The target is L-dopachrome isomerase from Unionidae.

Target sequence: MTLTHVTVVLRTNVPPESIQKEFLSKMTTFISNLFGAETGNVVVELHTNIQMMRAGSTSPMINMNVHHNSDKVGTAKVELAGSIAQFLSREISMPFDRTQVLFFDTRKCS

Starting nanobody, numbered sequentially along its chain: QVQLQESGGGLVQPGGSLRLSCAASGTDIDDYGMGWYRQAPGKERELVASIFFNDYTKYAESVEGRFTISRDNVKNTLYLQMNSLKPEDTAMYYCRDFPSLSWGQGTQVTVSS

Structure prediction before any mutation:
């Protein structure tokens, strides 16, 4: 049985000042609970001040890549992406409809 | 532990209406998203409607304009109002908590003359 590992990479055009200093730890706890992974097996990488455009607009947006070895994702990508987008909306006021979440199964990409 | 219990299904004539309920415990329905699914005989379970923070909702194309998802945070209950029902809406209906991916037991909706 392989332990669950999750690495999330977030890219956003908002400045670092608009994101609370506790965000990395809160995201770690959220991802840990969402995937059933120990916090020591979760990596959160945040990139701010990225030049980005979606649908012709530079309004606040975020792209998030979730690299995981979890069977939980399976056919539930929409559900889990929605839950992640709701977390981001609640914690950093990111617009729900300007959040993209992509899942990558590391067992299938290596 | 998340527990979900659906109710409100039944037999209805075409053009009729039903309101489904999903009582939730072990999770706050206001947290990280919920949805209604349905499964007709011989078909895969499909997402019908979802609701997120600030009442952000999405619907399957086949039910848009006829079905409305809503919630009551005081009762911790999710609803699906189904209007203008058609025979092709006949299915077992399930609610699902998105963070836990837990399912309810289902409630049968049958649209037949």
């Amino acid at each position: 049985m392989t332990l669950t590992h999750v690495t999330v990479v977030l890219r956003t055009n908002v400045p670092p000042e608009s994101i609370q200093k506790e965000f990395l730890s809160k995201m770690t706890t959220f991802i840990s609970n969402l995937f059933g992974a120990e916090t020591g097996n979760v990596v959160v990488e945040l990139h701010t001040n990225i030049q980005m455009m979606r649908a012709g607009s530079t309004s606040p947006m975020i792209n998030m890549n979730v690299h995981h070895n979890s069977d939980k994702v399976g056919t539930a990508k929409v559900e889990l992406a929605g839950s992640i987008a709701q977390f981001l909306s609640r914690e950093i006021s990111m617009p729900f409809d300007r959040t993209q979440v992509l899942f990558f199964d590391t067992r299938k990409c290596s | 532990q998340v527990q979900l219990q659906e109710s409100g299904g039944g037999l209805v004539q075409p053009g009729g209406s039903l309101r489904l309920s999903c009582a939730a415990s072990g999770t706050d329905i206001d947290d990280y998203g919920m949805g209604w699914y349905r499964q007709a005989p011989g078909k895969e379970r499909e997402l019908v409607a979802s609701i997120f923070f600030n009442d952000y909702t999405k619907y399957a194309e086949s039910v848009e304009g006829r079905f409305t998802i809503s919630r009551d945070n005081v009762k911790n209950t999710l609803y699906l109002q189904m209007n203008s029902l058609k025979p092709e809406d006949t299915a077992m209906y399930y609610c699902r908590d998105f963070p836990s991916l837990s399912w309810g037991q289902g409630t049968q909706v049958t649209v037949s003359s």

All structures and binding effects described here are predicted by computation, not measured in a laboratory.

## Variant 1: D30T/L101W

The starting nanobody is the first parent sequence. The backbone of its CDR1 residue D30 hydrogen-bonds to target Q86 and R90, while L101 in CDR3 rests against target K72, A76 and L80. Replacing them with threonine and tryptophan gives a poorer predicted binder with no reliable pose, so the parent sequence stays. Lost charge or added bulk could be responsible.

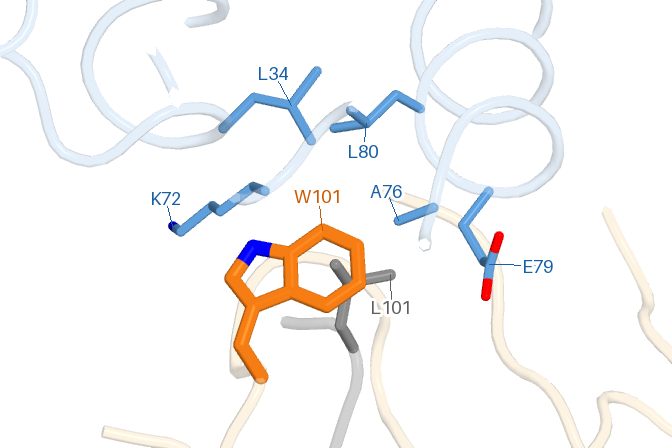
L101W near target K72, A76 and L80, with the old side chain gray, the new one orange and target residues blue. These views use one predicted model apiece and draw its polar contacts as dashes; only those that persist from model to model count as bonds in the text.

## Variant 2: F52L/P99G

In CDR2, F52 lies against target G82, Q86 and F96; in CDR3, the P99 backbone hydrogen-bonds to target K72. The variant is a much poorer predicted binder and is discarded. Its placement is uncertain, but leucine may cover the target less well than a flat ring.

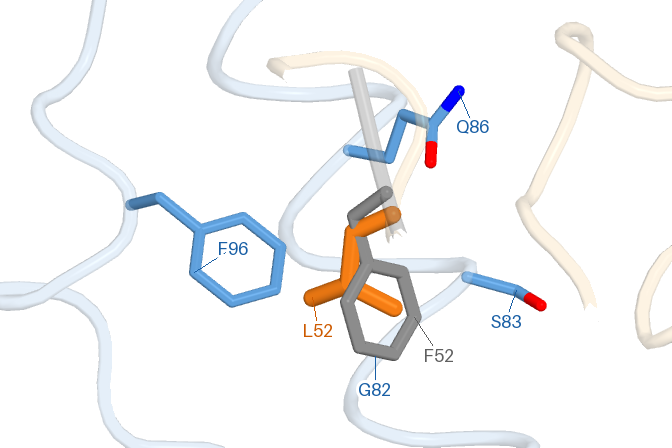
F52L overlaid on the parent pose, near target G82, Q86 and F96.

## Variant 3: L101G

This substitution removes the leucine side chain that meets target K72, A76 and L80. Predicted binding falls sharply, and the parent sequence is retained. No dependable pose emerges, which suggests that this patch needs nonpolar packing or that glycine loosens CDR3 too much.

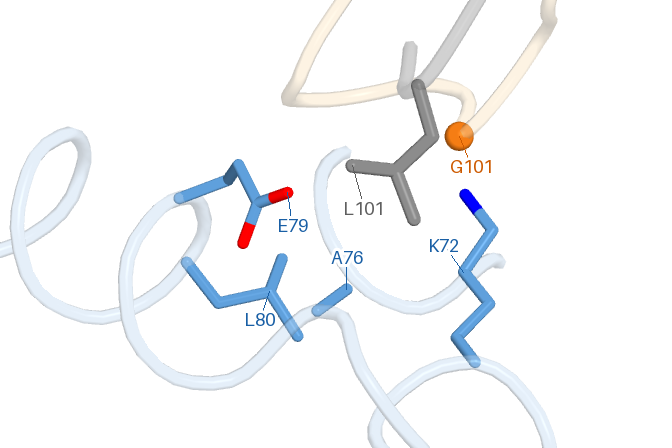
L101G beside target K72, A76, E79 and L80.

## Variant 4: D31G/R96P

Both original residues form salt bridges: D31 in CDR1 with target R90, and R96 in CDR3 with target E79. The result, a far poorer predicted binder without a clear pose, is rejected. Removing complementary charges is a plausible cause, although proline could also distort CDR3.

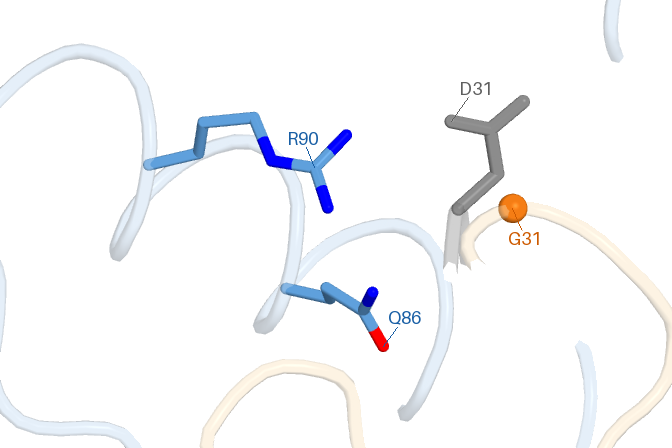
D31G overlaid on the parent pose, near target Q86 and R90.

## Variant 5: Y32F/F52Y

One hydroxyl is removed from Y32, the CDR1 residue touching target F30, S83, Q86 and F87, and another is added to F52, beside target G82, Q86 and F96. This is a much poorer predicted binder and is dropped. It cannot be placed reliably, and the known contacts do not explain the loss.

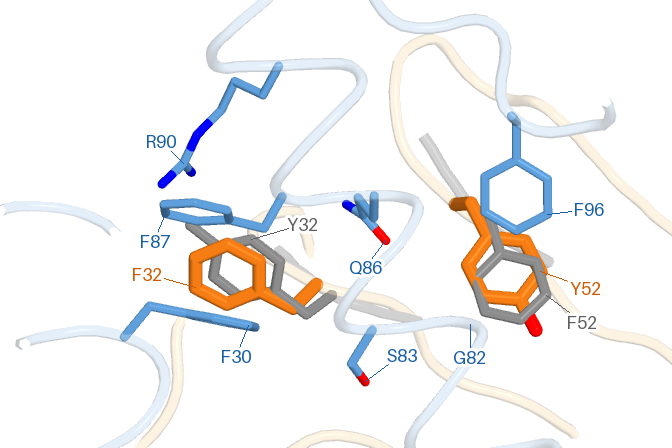
Y32F/F52Y among target F30, S83, Q86 and F96.

## Variant 6: Y32F/P99G

Y32F, at the site facing target F30 and S83, is now paired with glycine in place of P99, whose backbone binds target K72. The pair makes a better predicted binder and becomes the parent sequence.

F32 contacts target F30, L34 and S83, and G99 keeps the bond to K72. The backbone of binder F98 gains a hydrogen bond to S83, while backbone bonds from binder D31 to R90 and G33 to Q86 disappear. A more flexible CDR3 may settle closer, but neither substitution is tested alone.

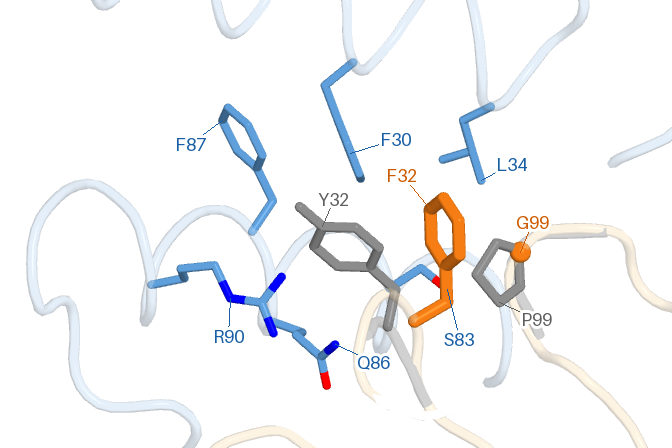
Y32F/P99G with target F30, L34, S83 and Q86.

## Variant 7: D31P/G33L

In CDR1, the D31 backbone hydrogen-bonds to target Q86, and G33 only grazes target S83 and Q86. Proline and leucine here yield a far poorer predicted binder, which is set aside. With no trustworthy pose, a strained loop or crowding against the target helix are only possibilities.

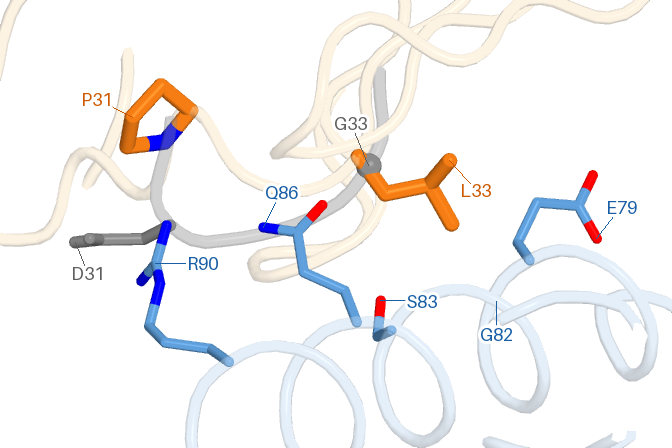
D31P/G33L overlaid on the parent pose, near target S83, Q86 and R90.

## Variant 8: F52Y/F53Y

Each CDR2 phenylalanine gains a hydroxyl. F52 touches target G82 and F96, while F53 lies along target Q86, S89 and R90, its backbone bonded to Q86. The variant is a better predicted binder and takes over as the parent sequence.

The tyrosines keep the same contacts, leaving the gain unexplained. Y32F and F52Y, unfavorable together in variant 5, now coexist, so their effect seems to depend on the surrounding sequence.

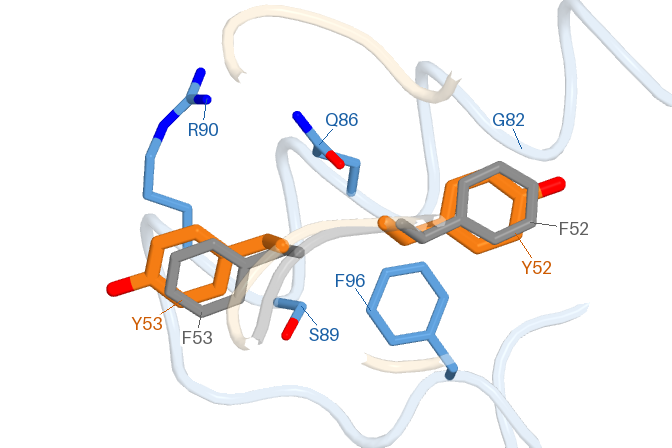
F52Y/F53Y against target G82, Q86, S89, R90 and F96.

## Variant 9: Y52G/G99M

Binder Y52 covers target G82 and F96, and G99 reaches target K72 through its backbone. A much poorer predicted binder results, leaving the parent sequence unchanged. The pose is unresolved; losing the ring at 52 is a likely cause, though methionine may contribute.

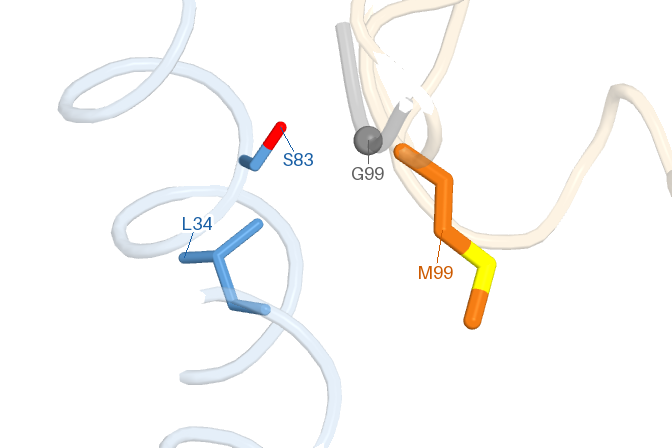
G99M overlaid on the parent pose, near target L34 and S83.

## Variant 10: F32L/Y53H

Leucine replaces F32, which meets target F30 and L34, and histidine replaces Y53, which lies along target Q86, S89 and R90. The combination is a far poorer predicted binder and is not kept. Lacking a credible pose, it cannot show which substitution is responsible.

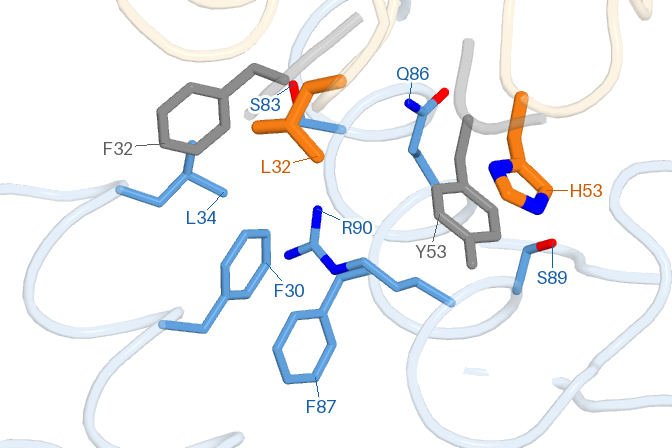
F32L/Y53H near target F30, L34, Q86, S89 and R90.

## Variant 11: F32R

Arginine takes the place of the ring touching target F30 and L34. It too is a much poorer predicted binder, and the parent sequence stands. No clear pose forms, perhaps because a long, charged side chain is costly to bury beside these nonpolar residues.

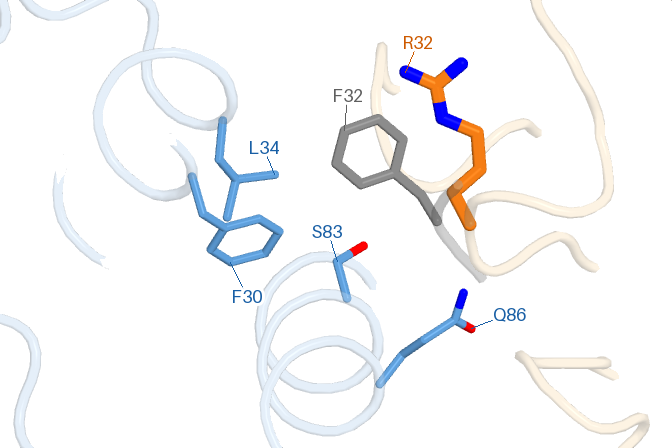
F32R beside target F30, L34, S83 and Q86.

## Variant 12: Y53H/G99F

Histidine again replaces Y53 along target Q86, S89 and R90, while phenylalanine replaces G99, whose backbone binds target K72. This better predicted binder becomes the parent sequence.

H53 preserves the old contacts, hydrogen-bonds to target S89 and reaches target F96. F99 settles against target F30, N33 and L34, with backbone bonds to K72 and S83. Binder D30 and D31 gain salt bridges to R90, and Y52 picks up Q86. Both the polar ring and the added nonpolar packing may help; their shares cannot be separated.

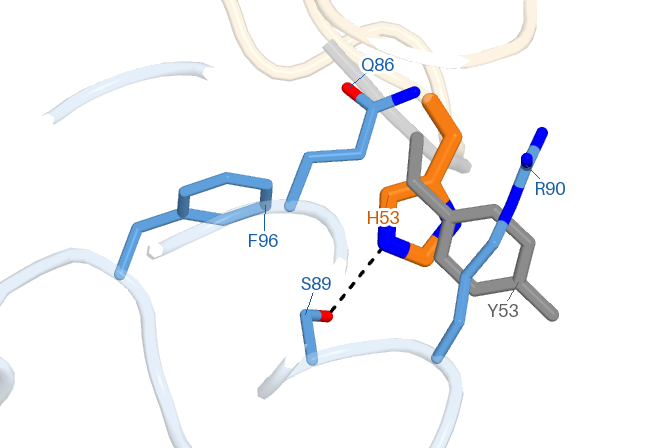
Y53H among target Q86, S89, R90 and F96.

## Variant 13: G33N/F98W

Binder G33 only brushes target Q86, whereas F98 in CDR3 leans on target E79 and bonds to S83 through its backbone. Enlarging both gives a far poorer predicted binder, which is rejected.

N33 hydrogen-bonds to the backbone of target G82, and W98 adds contact with target V78. However, binder D30 loses its links to Q86 and R90, suggesting that the extra bulk displaces CDR1.

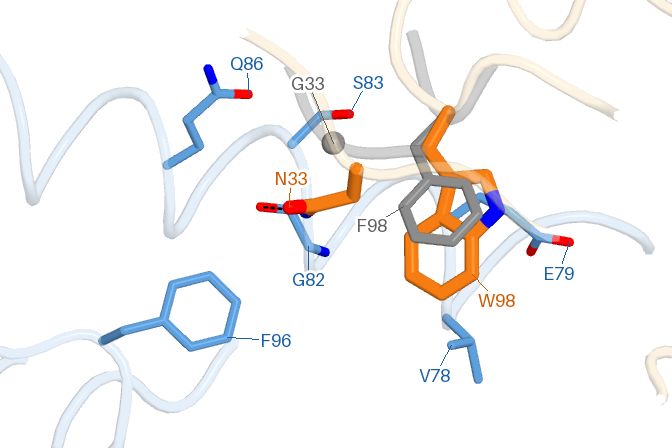
G33N/F98W near target V78, E79, G82 and Q86.

## Variant 14: F98D

Aspartate replaces the ring resting on target E79. The variant is a much poorer predicted binder and is discarded. The nanobody adopts a different pose, with the D98 backbone bonded to target S18. Lost packing and repulsion from E79 probably disfavor the original arrangement.

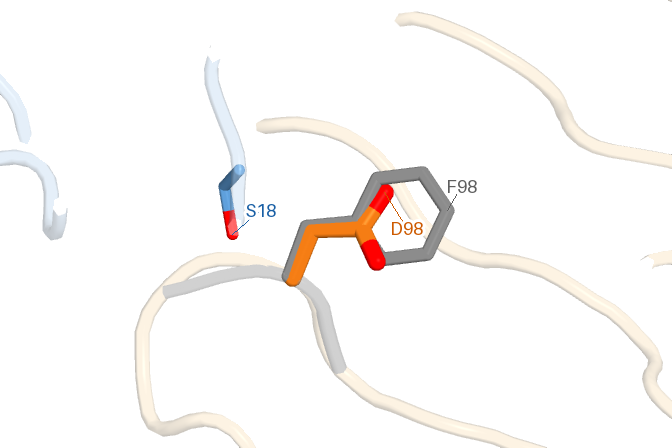
F98D near target S18, with the parent nanobody overlaid on the variant's pose.

## Variant 15: F32S

In the current parent sequence, F32 touches target F30 and its backbone bonds to target S83. Serine here makes a better predicted binder and is carried forward.

S32 only skims target Q86, and binder D30 loses its backbone bond to Q86, so the contacts do not explain the gain. Possibly F99, which now covers target F30 and L34, makes a large residue at 32 unnecessary. Leucine and arginine were tried only before F99 was present.

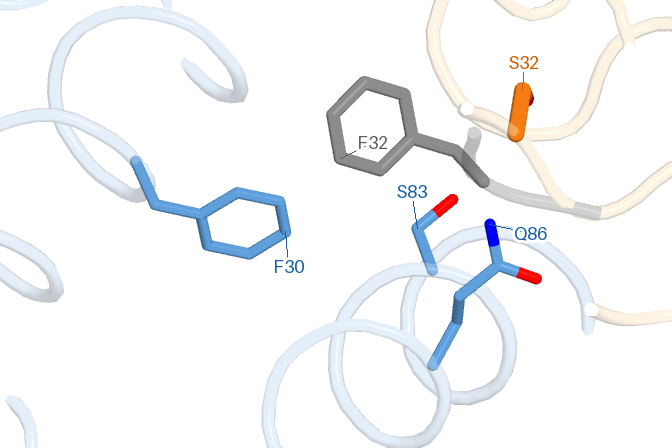
F32S near target F30, S83 and Q86.

## Variant 16: F98L

Leucine keeps position 98 nonpolar but removes the ring that meets target E79. The outcome is a far poorer predicted binder with no dependable pose, so F98 stays. Hydrophobicity alone appears insufficient here.

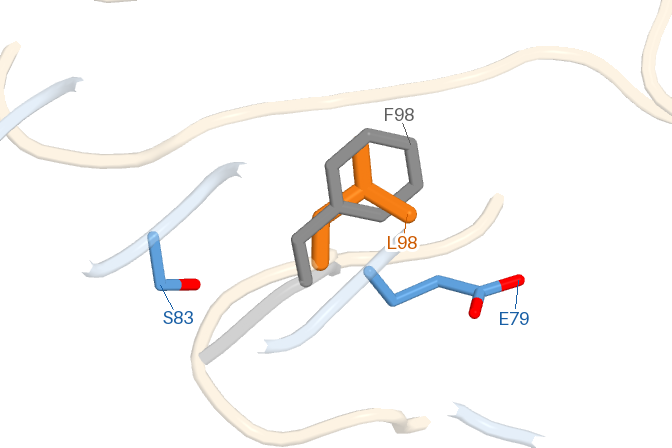
F98L overlaid on the parent pose, near target E79 and S83.

## Variant 17: D31I/F98I

Isoleucine replaces both D31, the salt-bridge partner of target R90, and F98, which rests on target E79. This much poorer predicted binder is also dropped. Its pose is uncertain, and either the missing charge or the missing ring could account for the decline.

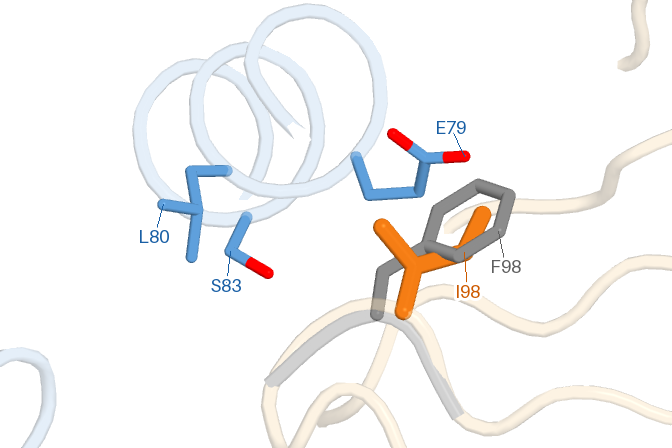
F98I overlaid on the parent pose, near target E79, L80 and S83.

## Variant 18: Y52T/H53Y

Y52 covers target G82, Q86 and F96, and H53 hydrogen-bonds to target S89 and the backbone of R90. With threonine and tyrosine, the nanobody is a far poorer predicted binder, lacks a reliable pose and is not retained. Since Y53 was tolerated earlier, suspicion falls mainly on the lost ring at 52, though histidine's bonds may matter too.

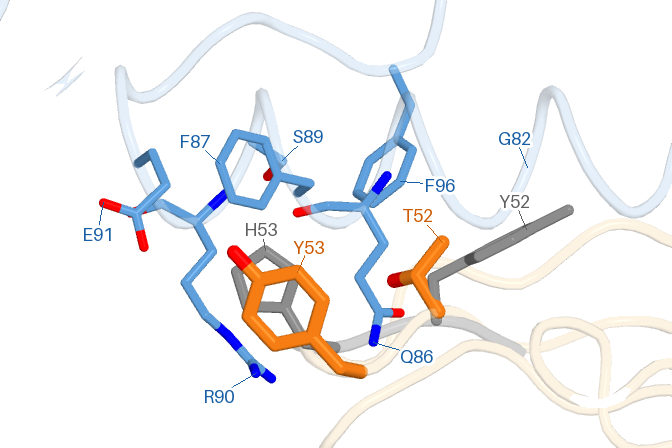
Y52T/H53Y overlaid on the parent pose, near target G82, Q86, S89, R90 and F96.

## Variant 19: F99Y/L101D

In CDR3, F99 contacts target F30, N33 and L34, while L101 contacts target K72, A76, E79 and L80. The more polar pair is a much poorer predicted binder, and the parent sequence remains. No convincing pose appears; burying a hydroxyl, or placing an acid near E79 and L80, may be costly.

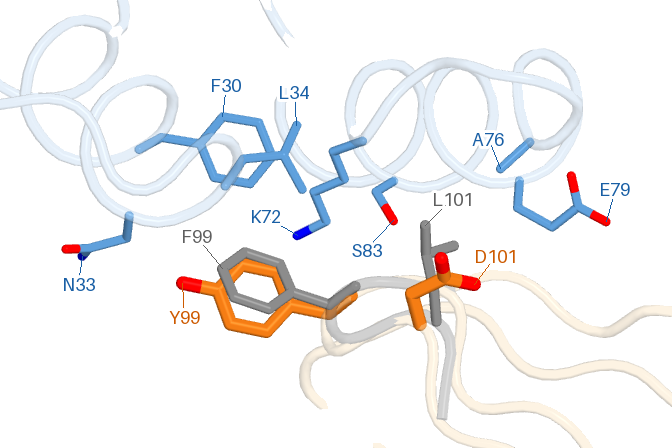
F99Y/L101D overlaid on the parent pose, near target F30, L34, K72 and E79.

## The resulting design

The best design is variant 15, which differs from the start by Y32S/F52Y/F53H/P99F. It is a far better predicted binder than the starting nanobody, and its interface is modelled with confidence.

Final sequence: QVQLQESGGGLVQPGGSLRLSCAASGTDIDDSGMGWYRQAPGKERELVASIYHNDYTKYAESVEGRFTISRDNVKNTLYLQMNSLKPEDTAMYYCRDFFSLSWGQGTQVTVSS

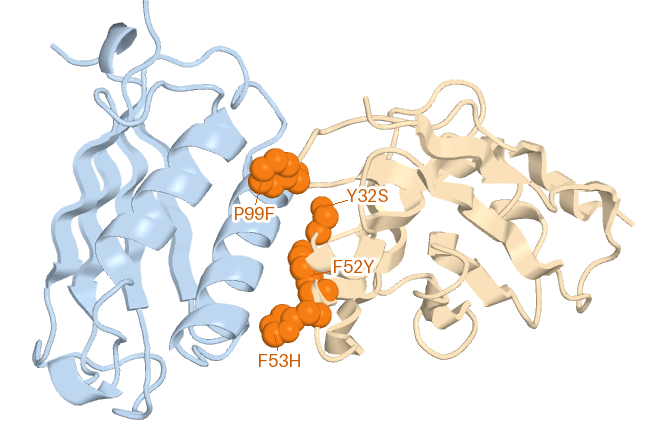
The final complex, with the target pale blue, the nanobody pale orange and side chains that differ from the start as orange spheres.

The predictions favor a binder that follows the target's helical surface from E79 to R90 and matches the charge at each end. Binder D31 pairs with R90, with D30 adding a backbone bond, while R96 and framework Y37 engage E79. In CDR2, they favor an aromatic ring at 52 over target G82 and F96, supported by Y56, and a histidine at 53 that can bond to S89 and R90.

In CDR3, the preferred residues are phenylalanine at 98 against target E79, phenylalanine at 99 against F30 and L34, and leucine at 101 against A76 and L80. With F99 present, a small serine suits position 32.

The changes to avoid include removing the ring at 52, enlarging G33, replacing F98 or L101, putting arginine at 32 and giving up the salt bridges. Several of these were tested only in pairs, so those preferences are tentative.